The target is baculoviral IAP repeat-containing protein 5.1-like, from Elasmobranchii.

Target sequence: MVDHYSWLLESKLMYSYENRLATFRNWPFTECCRCTPENMAKAGFLHCPTENEPDVATCFFCLKELESWEPEDEPWLEHQRHSPACAFLALKADVFDLTVEEFFRLEMERLTLYMKKVAAEQVSAYRESVKAARVKVLENLTNPNPKFYAVGRSNLTES

Starting minibinder: GEEEEAKAEFLAMMKLWKNVKAKAEARGGDSEEAKLMLRRFKKVLYDYAEEHGLEHLTDFIENSAEDEREWRARKRAQ

Predicted structure:
């Protein structure tokens, strides 16, 4: 997610089952399986493939990513098993039947989870860059391999 | 420890909020939806700070580029 502003405004559209289902393009499991696009979308998933991982799926609400799906997997149960606190899974009624207050509370939680996930990713990325620079310094002292000098340069071009 | 982790996460969340706020202002959209989103974003920051004992950092939530210039001006006058 490159543009956080656009995501935050547009991700509300993913409360719609049809909009979630529409994300499943080239999903590998369409017949003779339980993890069909329809069942994935019912469970709150969006299809988020990468170059190397054609079956990455992410819940639009709790942002849990799951991959390495198998035909016998039941999407709702897998979602519940890996993200039991997801408020989307806890809904007892169609989202569009919620009161205004219930929907605002749901939206506050969705926003909170997004902010925490992005923040945690930024903190983790920073810490990994510091660790990599420290490793390169130590390896330079014991094994002068120039490949490890490039990490620090990318950080400098970003700031 | 856990205290340092919460502080780092809070500061990253605040940076995200300021980035999103700046983009909303740059696009000129004062839609009620964008305003509501930004107010809720700010409430998340305050709730997080209260939950983790970081209330002393909440003054930085309200700071803007104008507030930073004003703060710097006061500092130079001292």
């Amino acid at each position: 997610m490159v543009d956080h502003y656009s995501w935050l405004l547009e991700s509300k559209l993913m409360y719609s089952y049809e909009n979630r289902l529409a994300t499943f393009r080239n999903w590998p499991f369409t017949e003779c399986c339980r993890c069909t696009p329809e069942n994935m979308a019912k469970a709150g998933f969006l299809h988020c493939p990468t170059e190397n991982e054609p079956d990455v799926a992410t819940c639009f609400f709790c942002l849990k990513e799951l991959e390495s799906w198998e035909p016998e997997d039941e999407p709702w149960l897998e979602h519940q098993r890996h993200s039991p606190a997801c408020a989307f899974l806890a809904l007892k009624a169609d989202v569009f039947d919620l009161t205004v207050e219930e929907f605002f509370r749901l939206e506050m939680e969705r926003l909170t989870l997004y902010m925490k996930k992005v923040a945690a990713e930024q903190v983790s990325a920073y810490r990994e860059s510091v660790k990599a620079a420290r490793v390169k310094v130590l390896e330079n002292l014991t094994n002068p391999n120039p490949k490890f000098y490039a990490v620090g340069r990318s950080n400098l071009t970003e700031s | 420890g856990e205290e340092e982790e919460a502080k780092a996460e809070f500061l990253a969340m605040m940076k995200l909020w300021k980035n999103v706020k700046a983009k909303a202002e740059a696009r000129g959209g004062d839609s009620e939806e964008a305003k509501l989103m930004l107010r809720r974003f700010k409430k998340v920051l305050y709730d997080y700070a209260e939950e983790h004992g970081l209330e002393h950092l909440t003054d930085f939530i309200e700071n803007s580029a104008e507030d930073e210039r004003e703060w710097r001006a006061r500092k130079r006058a001292q």

Every structure and binding effect described here is computed rather than measured.

## Step 1: Ala24→Thr

Under Ala24→Thr, predicted binding to the target is worse. Ala24, on the binder's first helix, rests against the target's Tyr5. The threonine variant has no reliable modelled binding mode, so there are no new contacts to inspect. A plausible reading is that a branched, polar side chain fits poorly where a methyl group meets the ring. The starting design remains the incumbent.

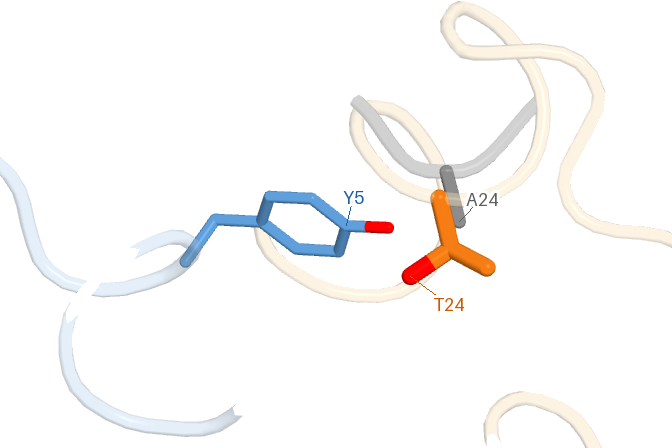
Ala24→Thr beside target Tyr5, with the old side chain in gray, the new one in orange and the target in blue. These views use one predicted model apiece and draw its polar contacts as dashes; only those that persist from model to model count as bonds in the text.

## Step 2: Leu16→Lys

So here's the deal with Leu16→Lys: it is predicted to bind worse. Leu16, on helix 1, sits against target His4, Met115 and Val118, a largely nonpolar patch. With lysine, the binder cannot be placed on the target with any certainty. Burying a charge there would be costly, which may explain the loss. Leucine stays.

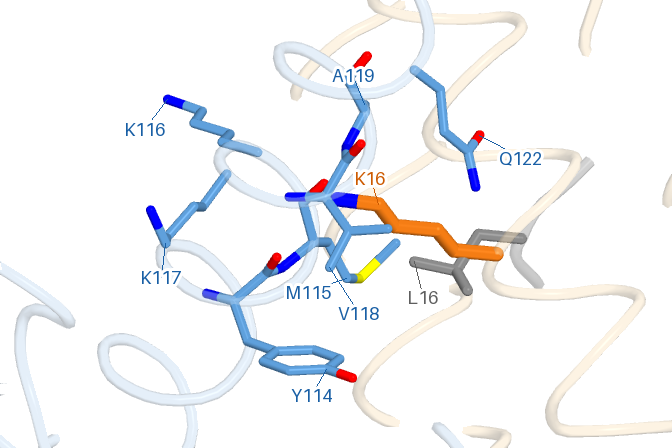
Leu16→Lys laid onto the earlier design's pose, near target residues including Met115, Val118 and Ala119.

## Step 3: Arg27→Ser

For Arg27→Ser, the predicted affinity comes back flat. Arg27, on helix 1, forms a salt bridge with target Asp3, lies against Tyr5 and hydrogen-bonds to Ser6. Serine only grazes Tyr5, although binder Ala34 now meets that ring. Either this compensates or the arginine's polar contacts are worth little, as is common near solvent. The incumbent keeps arginine.

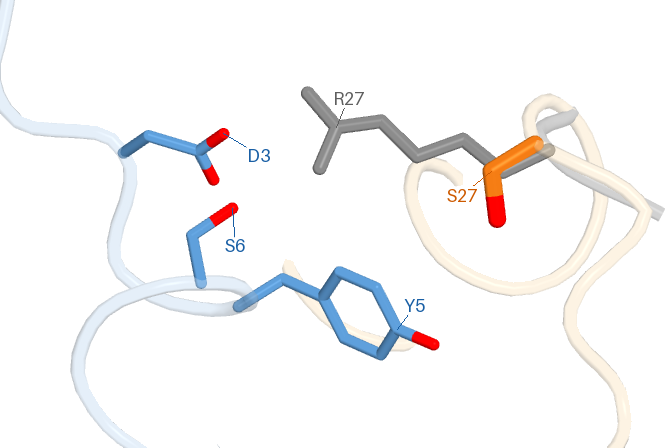
Arg27→Ser with target Asp3, Tyr5 and Ser6.

## Step 4: Glu4→Trp

The predicted outcome for Glu4→Trp is no real change in affinity. Glu4, near the start of helix 1, hardly reaches target Arg127, whereas tryptophan lies across Val123, Tyr126 and Arg127. Elsewhere, binder Glu33 loses its contact with target Leu9. Covering more of this edge of the site brings no net benefit, and the mutation is not kept.

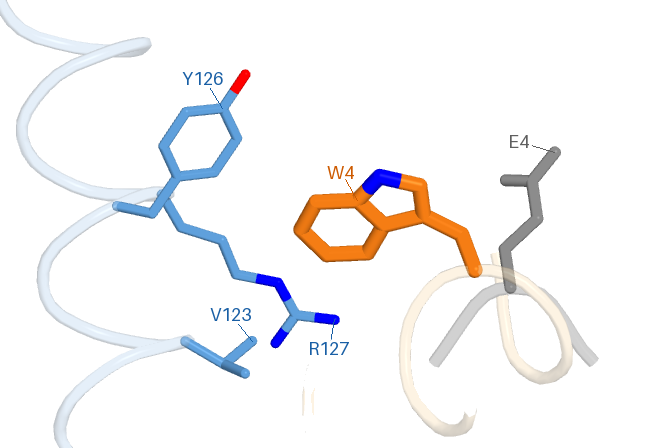
Glu4→Trp with target Val123, Tyr126 and Arg127.

## Step 5: Val20→Trp

Carrying Val20→Trp, the binder is expected to be weaker than the incumbent. Val20, on helix 1, nestles against target Tyr5 and Leu8, and the variant yields no trustworthy model of the complex. Both side chains are hydrophobic, so size is the likelier problem: an indole probably cannot fit the space that valine fills. Valine stays.

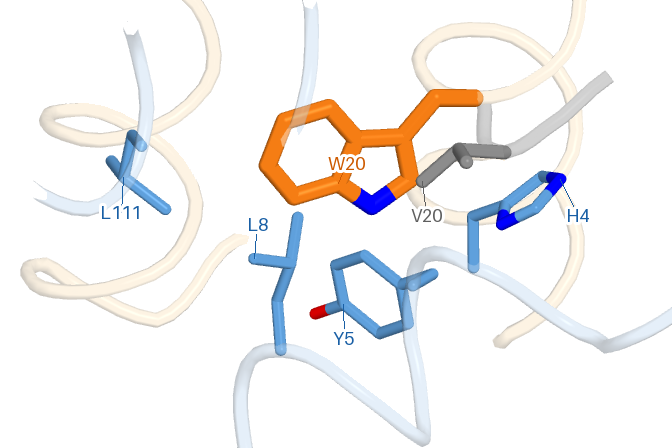
Val20→Trp with target His4, Tyr5, Leu8 and Leu111.

## Step 6: Leu16→Ala

In the Leu16→Ala variant, modelled recognition of the target is poorer. No dependable bound arrangement emerges, but a methyl group is unlikely to span target His4, Met115 and Val118 as leucine does. Together with the lysine result, this suggests that position 16 needs nonpolar bulk as well as an absence of charge. The incumbent is unchanged.

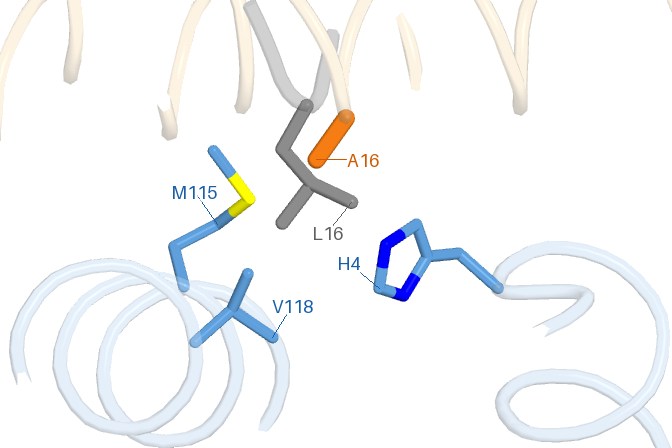
Leu16→Ala with target His4, Met115 and Val118.

## Step 7: Met37→Leu

Under Met37→Leu, computed binding to the target is better. Met37, on the binder's second helix, touches target Tyr5, Leu8 and Leu9. Leucine keeps those partners and adds Leu111, linking the target's N-terminal helix to the helical stretch much later in its sequence. The branched, less flexible side chain may fill this hydrophobic junction more snugly. This variant becomes the incumbent.

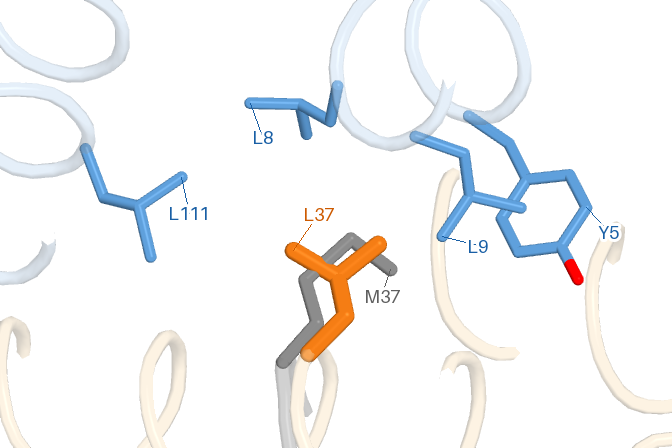
Met37→Leu with target Tyr5, Leu8, Leu9 and Leu111.

## Step 8: Lys23→Gln

Here's the deal with Lys23→Gln: it is predicted to bind the target better. Lys23, on helix 1, simply leans on target Tyr5. Glutamine hydrogen-bonds to the backbone of target Val2, His4 and Tyr5 and rests against Asp3, while binder Ala34 picks up a contact with Tyr5.

An amide can both donate and accept hydrogen bonds, which probably suits the unpaired backbone groups where the target's helix begins. Gln23 joins Leu37 in the incumbent.

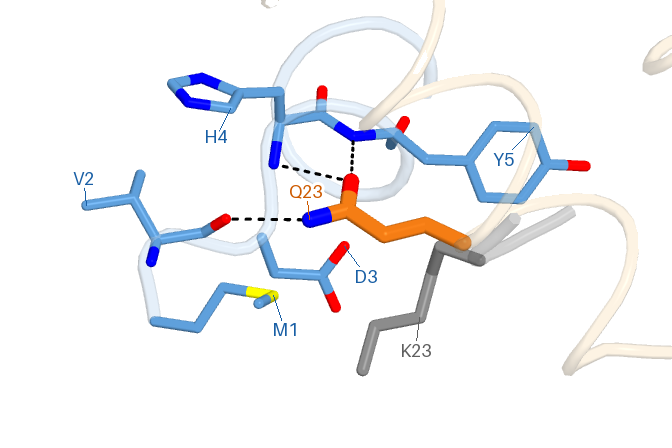
Lys23→Gln with target residues Met1 through Tyr5.

## Step 9: Gln23→His

For Gln23→His, the predicted affinity goes down. Histidine lies against target Tyr5, but the backbone hydrogen bonds and the Asp3 contact are gone. Its rigid ring presumably cannot put donors and acceptors where the amide does. Lysine and histidine both touch Tyr5 and both trail glutamine, which points to the backbone bonds as the advantage. Gln23 stays.

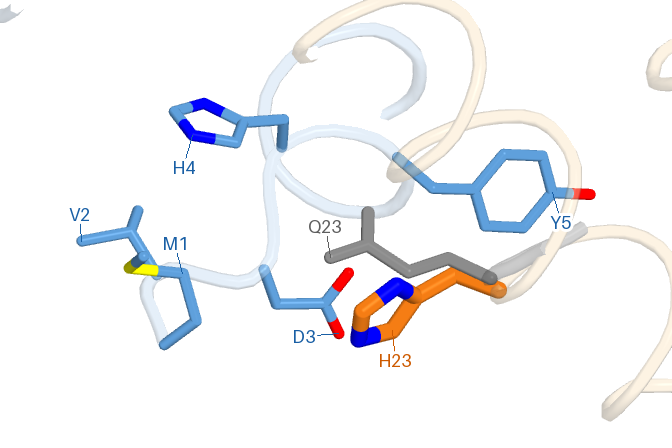
Gln23→His with target residues Met1 through Tyr5.

## Step 10: Phe41→Trp

The predicted outcome for Phe41→Trp is a large loss of affinity. Phe41, on helix 2, sits among target Leu8, Leu111 and Met115, in the hydrophobic middle of the interface. With tryptophan, no convincing complex is predicted. The bigger ring system probably overfills this space and holds the surfaces apart. The mutation is dropped.

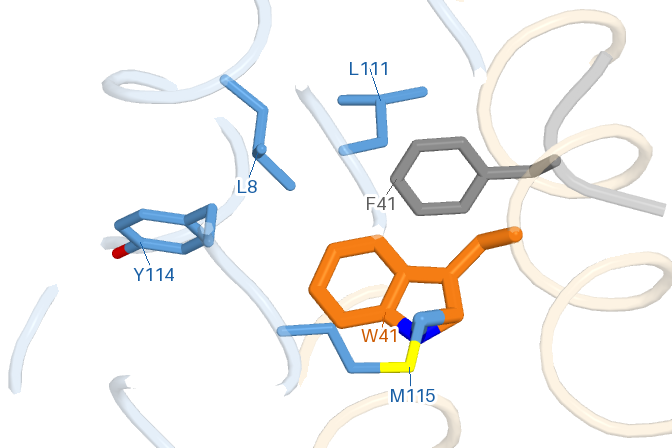
Phe41→Trp with target Leu8, Leu111, Tyr114 and Met115.

## Step 11: Ala34→Leu

Carrying Ala34→Leu, the design is expected to bind about as well as the incumbent. Ala34, on helix 2, sits against target Tyr5, while the larger leucine only brushes it. The extra carbons may point away from the ring, where they would be tolerated without contributing. Alanine stays.

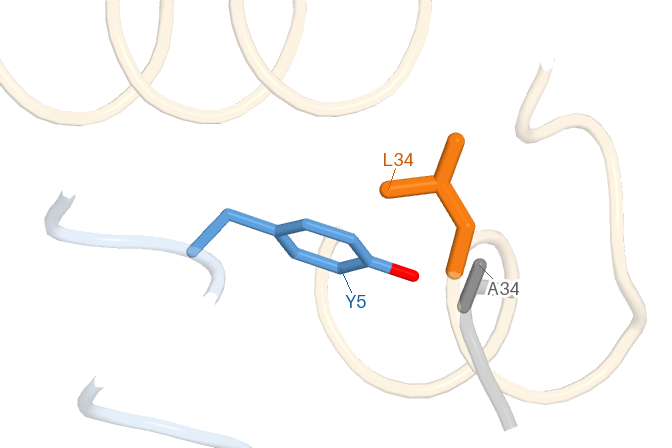
Ala34→Leu with target Tyr5.

## Step 12: Phe41→Met

In the Phe41→Met variant, predicted recognition of the target is far better. Methionine meets the same target residues as phenylalanine: Leu8, Leu111 and Met115. The new contacts appear elsewhere, with binder Gln23 settling against target Tyr5 and binder Val44 reaching target Leu111.

Those additions alone hardly explain so large a gain. Since methionine beats phenylalanine and phenylalanine beats tryptophan, a reasonable inference is that a slimmer, flexible side chain lets the whole binder seat better. The incumbent now carries Gln23, Leu37 and Met41.

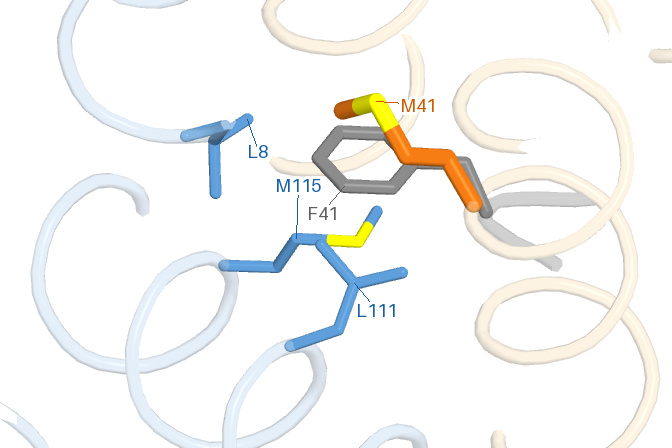
Phe41→Met with target Leu8, Leu111 and Met115.

## Step 13: Leu16→Arg

Under Leu16→Arg, modelled binding is far worse. In the incumbent, Leu16 contacts target His4, Tyr114, Met115 and Val118. Arginine hydrogen-bonds to His4 and Tyr114 and still touches Val118, but gives up Met115.

Contacts also shift along helix 1: binder Glu9, Ala12 and Val20 gain target Ala119, Gln122 and Leu8 respectively, while binder Ala8 loses target Val123. The new bonds apparently cannot pay for putting a charge in a nonpolar patch, so leucine stays.

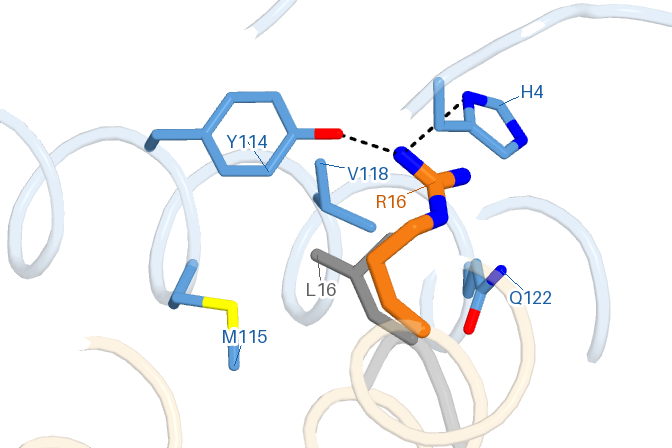
Leu16→Arg with target His4, Tyr114, Met115, Val118 and Gln122.

## Step 14: Ala12→Phe

The deal with Ala12→Phe is that predicted binding stays about the same. Ala12, on helix 1, touches target Ala119. Phenylalanine keeps that contact and extends over Gln122, Val123 and Tyr126, while binder Met13 gains target Lys116. There is evidently room for a ring, but the contacts don't explain why it brings no benefit. The incumbent keeps alanine.

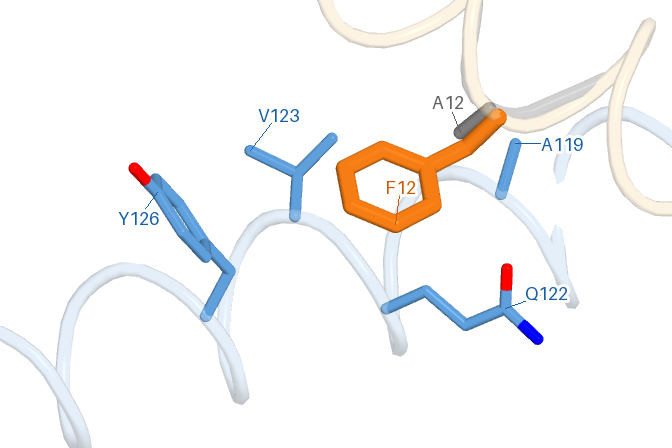
Ala12→Phe with target Ala119, Gln122, Val123 and Tyr126.

## Step 15: Glu9→Ile

For Glu9→Ile, the computed affinity is essentially flat. Glu9, on helix 1, skims target Lys116, Ala119, Ala120 and Val123, and isoleucine makes firmer contact with the alanines. Binder Met13 gains target Lys116 and binder Arg27 hydrogen-bonds to target Ser6, but binder Leu16 loses target Tyr114. These small changes may cancel out. The mutation is not carried forward.

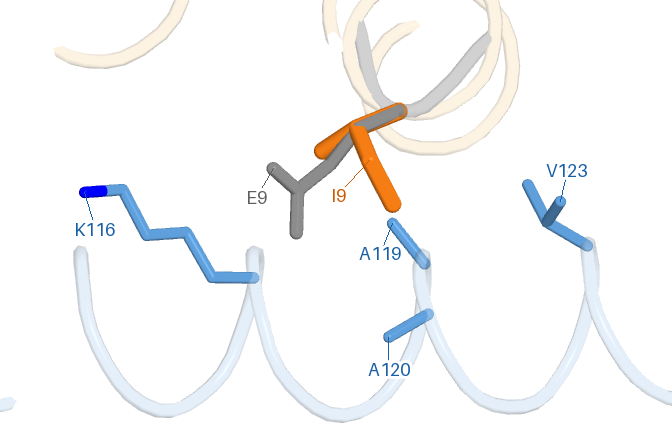
Glu9→Ile with target Lys116, Ala119, Ala120 and Val123.

## Step 16: Leu16→Ile

The predicted outcome for Leu16→Ile is no appreciable change in affinity. Isoleucine holds on to target His4, Met115 and Val118 and trades Tyr114 for Ala119, while binder Met13 gains target Lys116. Set against lysine, arginine and alanine, this suggests that size and hydrophobicity matter more here than exact branching. The incumbent keeps leucine.

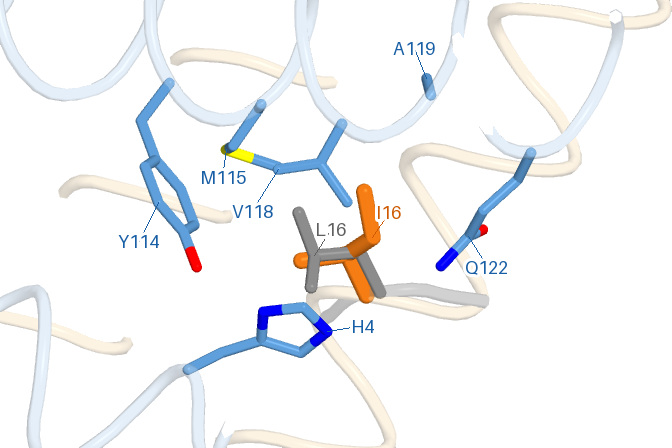
Leu16→Ile with target His4, Tyr114, Met115, Val118, Ala119 and Gln122.

## Step 17: Ala8→Ser

Carrying Ala8→Ser, the binder is predicted to be about as strong as the incumbent. Ala8, on helix 1, rests against target Val123, and serine does the same. This contact lies toward the edge of the site, where a hydroxyl can probably stay in touch with water. Alanine stays.

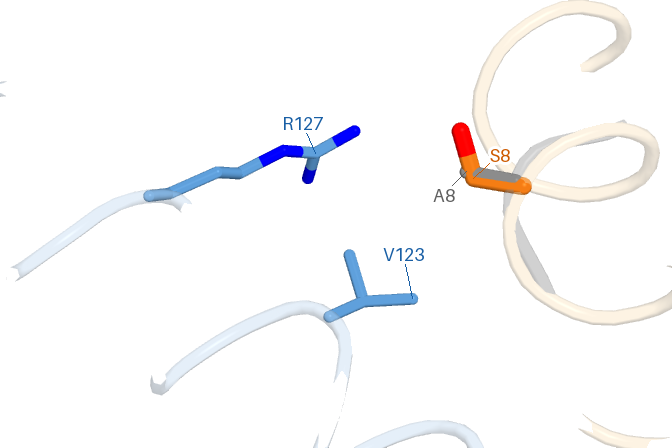
Ala8→Ser with target Val123 and Arg127.

## What the predictions favor

The best design overall is the incumbent from step 12, Lys23→Gln + Met37→Leu + Phe41→Met. It is predicted to bind far better than the start, and its interface is modelled with confidence.

Final sequence: GEEEEAKAEFLAMMKLWKNVKAQAEARGGDSEEAKLLLRRMKKVLYDYAEEHGLEHLTDFIENSAEDEREWRARKRAQ

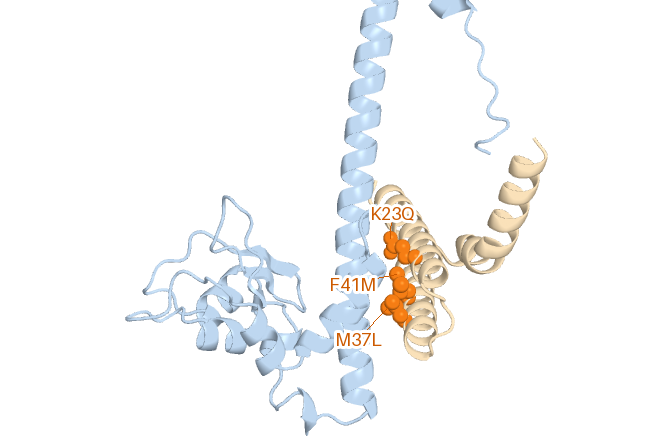
The whole final complex, with the target in pale blue, the binder in pale orange and the side chains that differ from the start as orange spheres.

The predictions favor a core of medium-sized nonpolar side chains facing target Leu8, Leu111, Met115 and Val118. On the binder, that means methionine at 41, leucine at 37 and leucine or isoleucine at 16. Binder Val44 and Leu45 also line this core, though neither is varied here.

At the target's N-terminus, they favor glutamine at binder position 23, which can hydrogen-bond to the backbone, with the binder's compact Val20 and Ala24 against target Tyr5. The substitutions tried at binder positions 4, 8, 9, 12, 27 and 34 make little predicted difference, even when they add contacts or remove a salt bridge.

On these predictions, the things to avoid in the binder are a positive charge or a side chain as small as alanine at 16, tryptophan at 20, threonine at 24, lysine or histidine in place of Gln23, and an aromatic ring at 41, especially tryptophan.